Antibody Fv binders against a DUF6970 domain-containing protein

The binder covers a mixed surface on this Bacteroidota protein: a helical stretch, the strands beside it and several loops, with hydrophobic side chains lying among acidic and polar ones. Every effect described here, like every structure, comes from computation, and none has been confirmed by experiment.

Target sequence: MKRYIILIIGLSIVYISSCQKLNIEKGTPKCITSLIKDFDNSQNCMDSVNVKKYSFQGKIVYVFNPGICGADMTSEVVDYNCNSLGFLGGISGNTIINCEDFSHAKFESVTWEKK

Starting Fv sequence: VH: QVQLQQPGAELVKPGASVKLSCKASGYDIAVYFMNWVKQRPGQGLEWIGNIRAYSGDINYNERFKSKATLTVDTSSSTAYMQLSSLTSDDSAVYYCARPKLGVGGLAYWGQGTLVTVSA VL: EIVMTQAAPSVPVTPGESVSISCRSSKSLVDSDGVNWLYWFLQRPGQSPQLLIYRVSNRYSGVPDRFSGSGSGTAFTLRISRVEAEDVGVYYCLQGLEYPYTFGAGTKLELK

The two are predicted to dock like this:
């Protein structure tokens, strides 16, 4: 009895630490999924860190939002092939991607959010 | 965590070639450009080129286009730069470096490989 | 290609002083979307370069707030307030606007 309890506790600890899944929207391109995994691992902020999908200039784009833990944070915008399209925010407060205000983009879905 | 691991040194003879490695861990090597930078002893930094395996894009500084060849082996998570027809001018430290999403630039650097070309 | 000029090859400084390091580009580093592609690096003796400032004025993670960047167009400044011994090394600017990416020749910060 005591031997099985020790093994169960040990296995439970390893299971919890090693089995955390990323809840990424089904159908997300593989390169975007790879970027999200790197992004999740590189962000210490836990508040409003996410990736959102938009339609912009006739194509699907992804906005990587680093959260609200710092001032003047920047979001990177990438296409479905993970080409960088530019940056939003920062000290300059940029809103322009490929010569057009990103406020024109149509929100589609939340691809991933940090929990 | 992101790490770029390079061998410390390579000793090579003039006229030979060398293939420098940069082993990436903590991320998928294919999705970011891997950049290469040269630094001659006591001198500044020179960008050689970059490669992104996912897209097949390779960009060379024209000054290195006949000297350097960039490749990536995604199965071993290793980027390579081959330097051909080595001369004493090729004696330098060579760094690999990658951008960080949201930052751009060259946020992560390897420790560099010192290439010494001597007879 | 874009030439990056750091006119001062070295700057002597006493610990606790503030200093500025200048960088000029042969062409505006501002792209058509208004993004300014200027980066600052520090290389301490015997170490790899490390990123300090990205896109002119944004401090990279872990960089102390005594480092700040400013500038626009073709003229850029890295300011270091209250210089510490660990700040010794060579400072490089980099343009990331267009290939080939190019560095300035470097400015060595030396303690008196």
């Amino acid at each position: 009895m005591k031997r099985y309890i020790i093994l169960i506790i040990g296995l439970s600890i390893v299971y919890i630490s090693s089995c955390q899944k990323l809840n990424i929207e089904k159908g997300t391109p593989k390169c975007i999924t790879s970027l999200i995994k790197d992004f999740d691992n590189s962000q210490n902020c836990m508040d409003s860190v996410n990736v959102k999908k938009y339609s912009f200039q006739g194509k699907i784009v992804y906005v990587f939002n680093p959260g609200i833990c710092g001032a003047d944070m920047t979001s990177e915008v990438v296409d479905y092939n993970c080409n960088s399209l530019g940056f939003l925010g920062g000290i300059s407060g940029n809103t322009i991607i490929n010569c057009e205000d990103f406020s024109h983009a149509k929100f589609e879905s939340v691809t991933w959010e940090k929990k | 965590q992101v790490q770029l691991q390079q061998p410390g040194a390579e000793l090579v003879k003039p006229g030979a070639s060398v293939k420098l490695s940069c082993k990436a861990s903590g991320y998928d090597i294919a999705v970011y450009f891997m950049n290469w930078v040269k630094q001659r002893p006591g001198q500044g930094l020179e960008w050689i080129g970059n490669i992104r395996a996912y897209s097949g894009d390779i960009n060379y500084n024209e000054r290195f286009k006949s000297k350097a060849t960039l490749t990536v082996d995604t199965s071993s998570s290793t980027a390579y730069m081959q330097l051909s027809s080595l001369t004493s001018d090729d004696s330098a430290v060579y760094y690999c470096a990658r951008p960080k999403l949201g930052v751009g630039g060259l946020a992560y650097w390897g420790q560099g490989t010192l290439v010494t070309v001597s007879a | 290609e874009i030439v990056m000029t750091q006119a001062a090859p070295s700057v002597p400084v006493t610990p606790g002083e503030s200093v500025s390091i200048s960088c000029r580009s042969s062409k505006s580093l501002v792209d058509s979307d208004g993004v300014n592609w200027l980066y600052w690096f520090l290389q301490r003796p015997g170490q790899s370069p490390q990123l300090l400032i990205y896109r002119v004025s944004n401090r990279y993670s872990g960089v102390p707030d005594r480092f700040s960047g400013s500038g626009s167009g073709t003229a850029f400044t890295l300011r270091i307030s209250r210089v510490e011994a660990e700040d010794v090394g060579v400072y490089y600017c980099l343009q990331g606007l267009e290939y080939p990416y190019t560095f300035g020749a470097g400015t060595k910060l030396e303690l008196k």

Residues are numbered sequentially along each chain, without an antibody numbering scheme. In the starting model, the heavy chain meets the target's helical residues around L35 and D38 and reaches its strand residues T74 and E76. The light chain covers target F87 and the loop from I96 to C99. Each candidate is compared with the parent sequence, meaning the best design up to that point.

The first candidate combines heavy-chain S55G/K100S with light-chain W37F. In the parent sequence, S55 in CDR-H2 has no stable contact, K100 in CDR-H3 grazes target S42 and E76, and W37 in CDR-L1 rests on target F87. Taken as a whole, this variant is predicted to bind less tightly than the parent sequence. Light-chain F37 still meets F87, but neither heavy-chain G55 nor S100 engages the target, and heavy-chain L101 loses touch with target E76. The smaller ring or the loss of a positive charge near E76 could be responsible, but the edits cannot be separated.

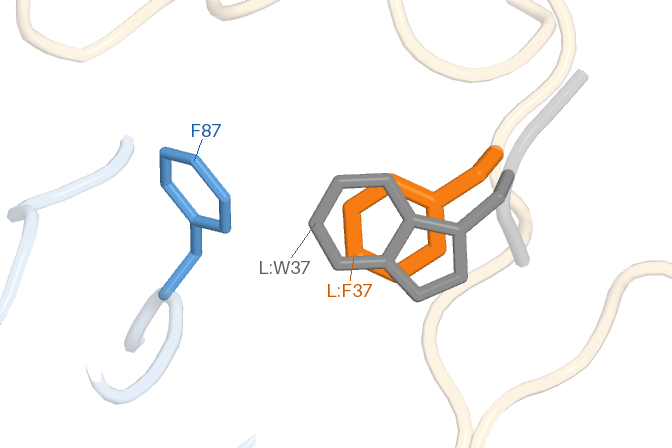
Light-chain W37F beside target F87, with the old side chain in gray, the new one in orange and the target in blue. These views use one predicted model apiece and draw its polar contacts as dashes; the discussion ignores those that don't recur across predictions.

The next candidate is heavy-chain Y54M/R98N/G104Y. Y54 in CDR-H2 lies against target C31 and N81, while in CDR-H3, R98 forms a salt bridge with target D38 and G104 skims target F87. Once these edits are introduced, the predicted interaction weakens sharply. The model cannot place the binder reliably, so there are no new contacts to read. Losing the salt bridge is a plausible cause, though either of the other edits may contribute.

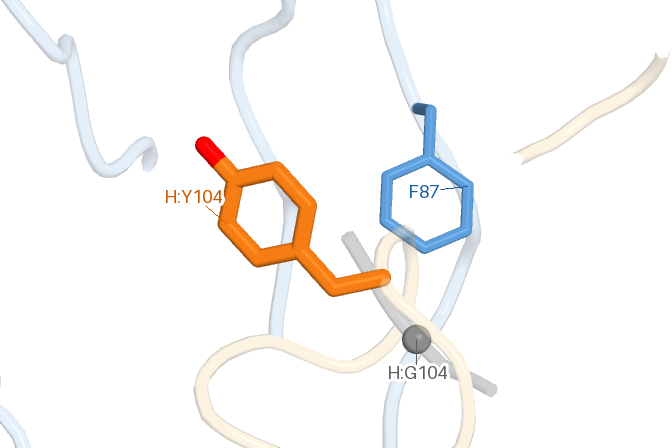
Heavy-chain G104Y near target F87, laid onto the parent sequence's pose.

Light-chain D33W replaces a CDR-L1 aspartate that nestles against target I96, I97 and N98 and hydrogen-bonds to the backbone of N98 and C99. The edit leaves the binder's modelled hold on the target much looser. The tryptophan touches target L85 and N98 and makes a hydrogen bond to N98, but the contacts with I96, I97 and C99 disappear. A compact carboxylate can accept hydrogen bonds from a loop's backbone amides, and a bulky ring is probably a poor substitute.

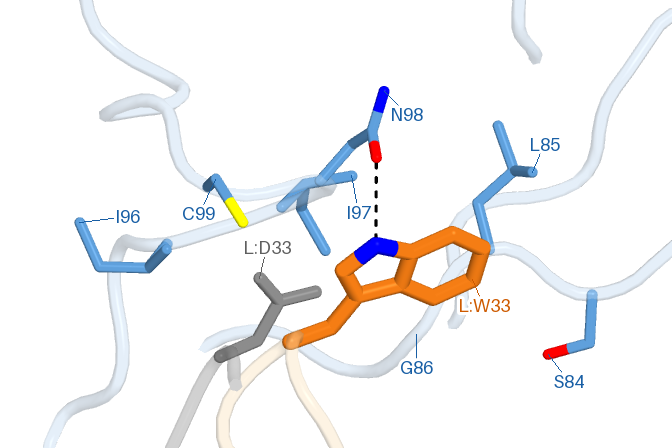
Light-chain D33W with target L85 and the loop from I96 to C99.

Light-chain S32T alters the neighbouring serine, which only brushes target C99. The edit pushes predicted binding downward. Threonine brushes C99 just as serine does, so the contacts do not explain the loss.

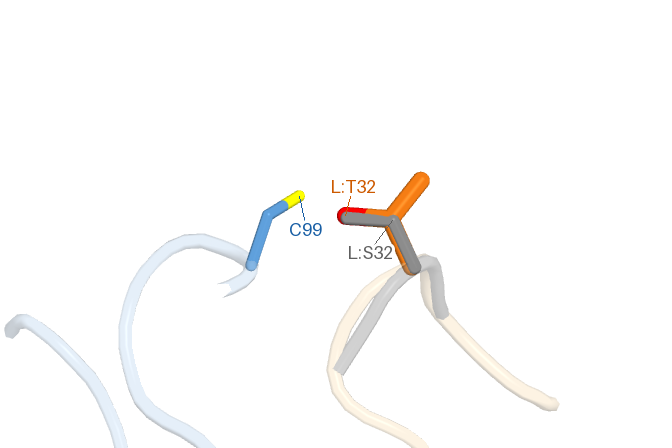
Light-chain S32T beside target C99.

Heavy-chain L101G removes a CDR-H3 side chain that sits against target L35, F39, F64 and E76. Relative to the parent sequence, computed binding deteriorates severely. No dependable complex emerges. The leucine appears to fill a largely hydrophobic site between helix and strand, which glycine would leave empty.

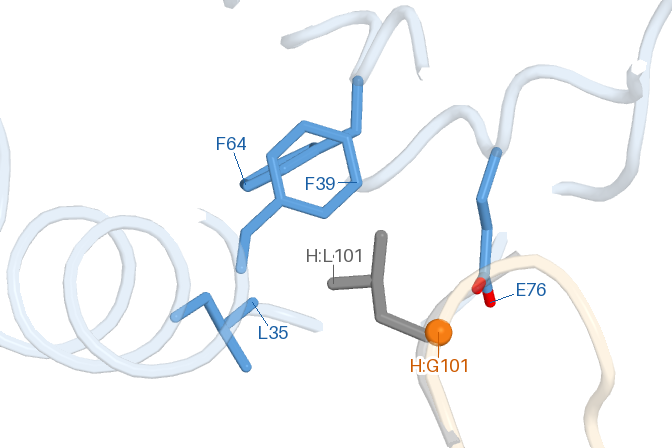
Heavy-chain L101G among target L35, F39, F64 and E76, laid onto the parent sequence's pose.

Heavy-chain R98Y exchanges the arginine that pairs with target D38 for an aromatic residue. Taken alone, this variant is expected to bind far less tightly than the parent sequence. Its position on the target is uncertain. Tyrosine can donate a hydrogen bond but carries no positive charge, so this single edit supports the idea that D38 needs a basic partner here.

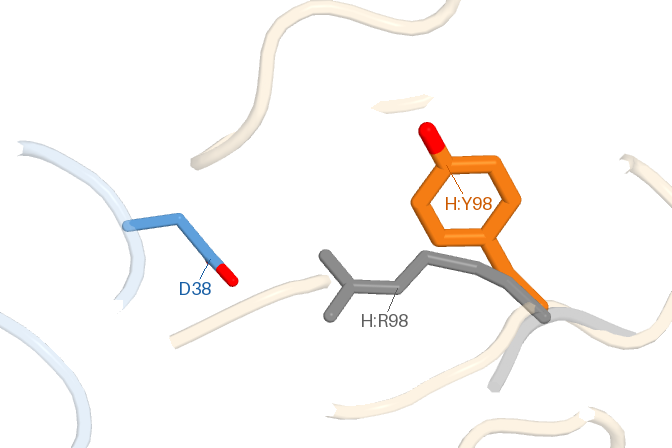
Heavy-chain R98Y near target D38, laid onto the parent sequence's pose.

Another candidate joins heavy-chain K100Q/G102P to light-chain S32Y. K100 lightly touches target S42 and E76, and S32 is at the edge of target C99, while G102 hydrogen-bonds through its backbone to target T74 and E76. With these edits in place, the modelled interaction weakens greatly. The prediction settles on no trustworthy arrangement. Proline lacks an amide hydrogen and restricts the backbone, so it may disrupt the bonds made at heavy-chain position 102, but its effect is not isolated.

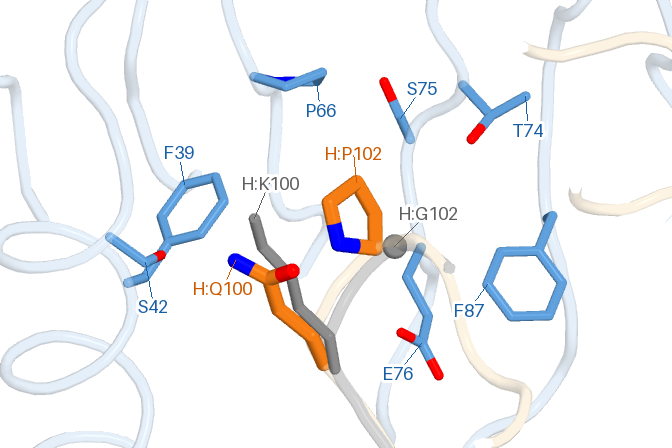
Heavy-chain K100Q/G102P with nearby target residues, including S42, T74 and E76.

Heavy-chain Y32F/R98T comes together with light-chain D33Y. Y32 in CDR-H1 leans on target L35 and D38 and hydrogen-bonds to D38, R98 supplies the salt bridge to D38, and D33 binds the target loop around N98. The combination leaves the predicted hold far looser than that of the parent sequence. The binder cannot be positioned with confidence. Both polar partners of D38 are removed and the loop-binding aspartate becomes a ring, so several losses may be adding up.

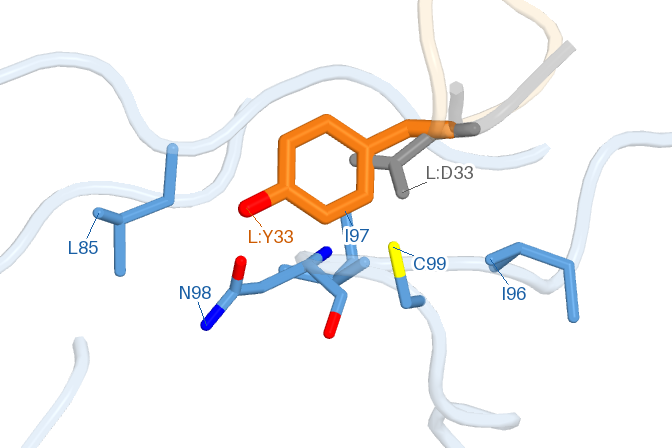
Light-chain D33Y near target L85 and I96 to C99, laid onto the parent sequence's pose.

Light-chain S57V changes a CDR-L2 serine that just reaches target I91. In the prediction, the edit moves binding essentially nowhere, and it is not carried forward. Valine does make fuller contact with I91. A small hydrophobic contact at the rim of the interface apparently adds little.

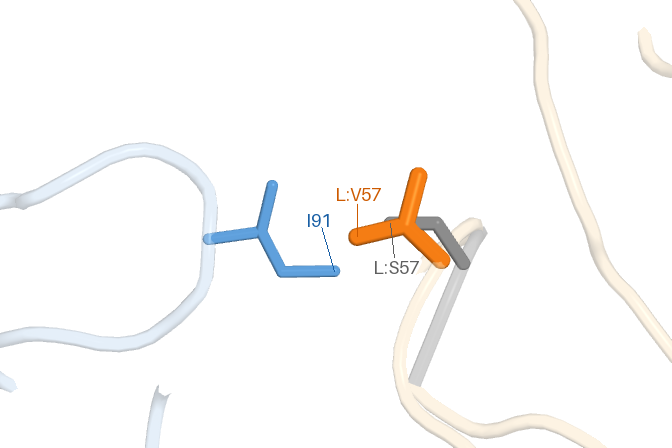
Light-chain S57V beside target I91.

Heavy-chain L101S puts a small polar residue in place of the leucine lying against target L35, F39, F64 and E76. Compared with the parent sequence, predicted binding deteriorates drastically. As with glycine, the model finds no convincing way to dock the binder. Both results suggest that this site needs nonpolar bulk.

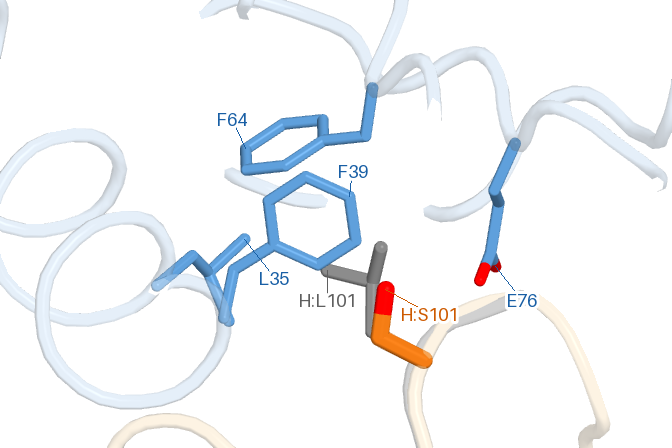
Heavy-chain L101S among target L35, F39, F64 and E76, laid onto the parent sequence's pose.

Heavy-chain G102D adds an acidic side chain to the glycine whose backbone bonds to target T74 and E76. On its own, this variant is predicted to bind much less tightly than the parent sequence. The aspartate hydrogen-bonds to T74, touches T74 and F87, and keeps the backbone bond to E76, but its negative charge lands close to that of E76. Heavy-chain Y27 also loses contact with target D38. Repulsion probably outweighs the added contacts, and the position may simply suit glycine's size and flexibility.

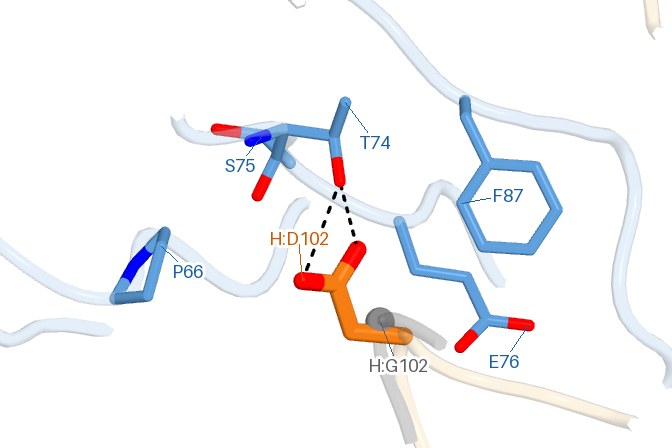
Heavy-chain G102D with nearby target residues, including T74, E76 and F87.

The next candidate is heavy-chain Y32Q/G104R/Y108F. Y32 contacts target L35 and D38, with a hydrogen bond to the latter, while G104 and Y108 in CDR-H3 only graze target F87 and S42, respectively. Once these edits are introduced, the computed interaction strengthens, and this candidate becomes the parent sequence. Q32 keeps the hydrogen bond to D38 without the ring's packing, R104 lies against E76 and F87 and forms a salt bridge with E76, and F108 still grazes S42. Elsewhere, the backbone of heavy-chain G26 gains a hydrogen bond to target N41, and light-chain V35 meets F87. This comparison cannot show which edit helps.

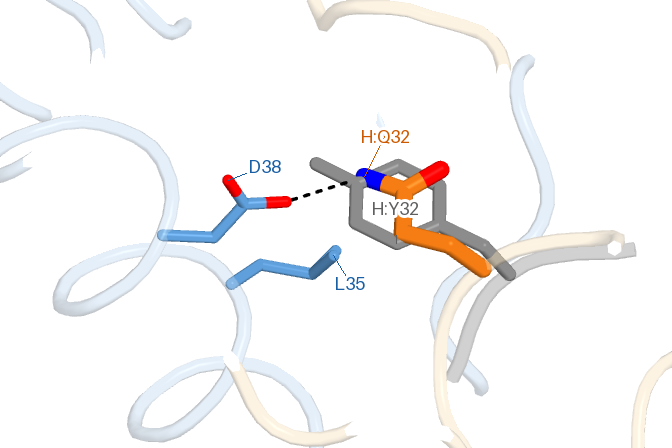
Heavy-chain Y32Q beside target L35 and D38.

Heavy-chain R52Y/K100N is then combined with light-chain S57Y. R52 in CDR-H2 hydrogen-bonds to target N83 and the backbone of C82. K100 now rests on target S42 and bonds to its backbone, and S57 is in faint contact with target I91. These edits leave the expected hold on the target far looser. The placement of the binder is again unreliable. Removing long, basic hydrogen-bond donors may be the cause, though no edit can be singled out.

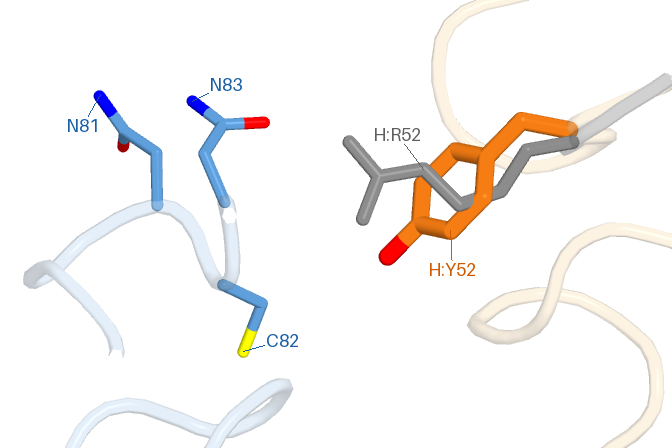
Heavy-chain R52Y near target N81, C82 and N83, laid onto the parent sequence's pose.

Heavy-chain R104G restores the original glycine, removing the arginine that touches target F87 and forms a salt bridge with target E76. The edit pushes predicted binding upward, and this candidate becomes the parent sequence. Glycine only skims F87, and light-chain V35 loses its contact there, so the contacts do not account for the gain. Arginine may cost more in loop strain or desolvation than its salt bridge returns. The earlier improvement therefore appears to come from heavy-chain Y32Q, Y108F or both.

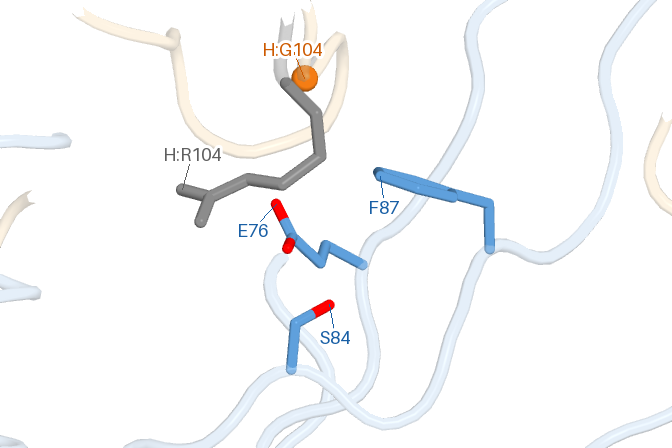
Heavy-chain R104G near target E76, S84 and F87.

Heavy-chain V103W/F108H is paired with light-chain S57M. V103 in CDR-H3 brushes target E76 and F87, F108 brushes target S42, and S57 brushes target I91. Relative to the parent sequence, modelled binding deteriorates steeply. W103 lies against target Q43 instead, H108 has no lasting contact, M57 settles on I91, and heavy-chain L101 regains contact with E76. The large tryptophan may distort CDR-H3, but that is an inference from a combined change.

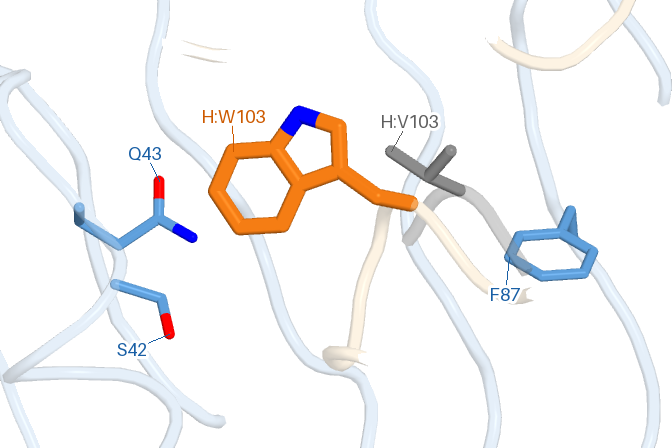
Heavy-chain V103W with target S42, Q43 and F87.

The best design overall is the starting Fv with heavy-chain Y32Q/Y108F. It is predicted to bind better than the start, and its interface is modelled with confidence.

Final Fv sequence: VH: QVQLQQPGAELVKPGASVKLSCKASGYDIAVQFMNWVKQRPGQGLEWIGNIRAYSGDINYNERFKSKATLTVDTSSSTAYMQLSSLTSDDSAVYYCARPKLGVGGLAFWGQGTLVTVSA VL: EIVMTQAAPSVPVTPGESVSISCRSSKSLVDSDGVNWLYWFLQRPGQSPQLLIYRVSNRYSGVPDRFSGSGSGTAFTLRISRVEAEDVGVYYCLQGLEYPYTFGAGTKLELK

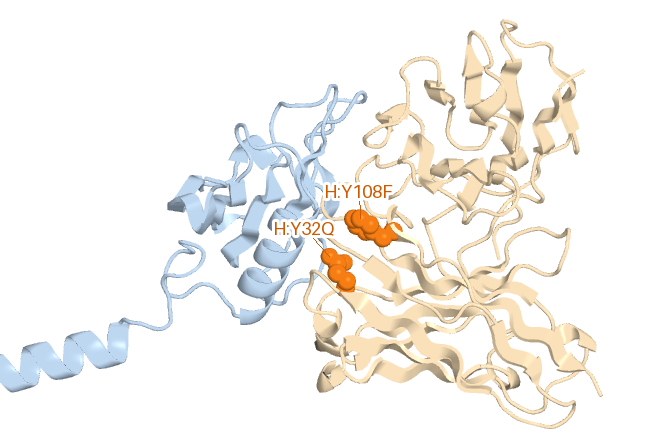
The final complex, with the target in pale blue, the binder in pale orange and the side chains that differ from the start as orange spheres.

Against this target, the predictions favor a hydrophobic side chain such as leucine at heavy-chain 101 for target L35, F39 and F64, and arginine at heavy-chain 98 for target D38. They also favor glycine at heavy-chain 102, whose backbone bonds to target T74 and E76, and aspartate at light-chain 33 for the backbone of target N98 and C99. Glycine is preferred to arginine at heavy-chain 104, and serine to threonine at light-chain 32. Heavy-chain Q32, which hydrogen-bonds to D38, and F108 are supported as a pair. Heavy-chain R52 and K100 and light-chain W37 seem worth keeping, although they are only changed in combinations.

The predictions argue against emptying the hydrophobic site, removing the positive partner of D38, placing an acid next to E76 or putting a large ring at light-chain 33. An added contact, even a salt bridge, does not by itself mean tighter predicted binding.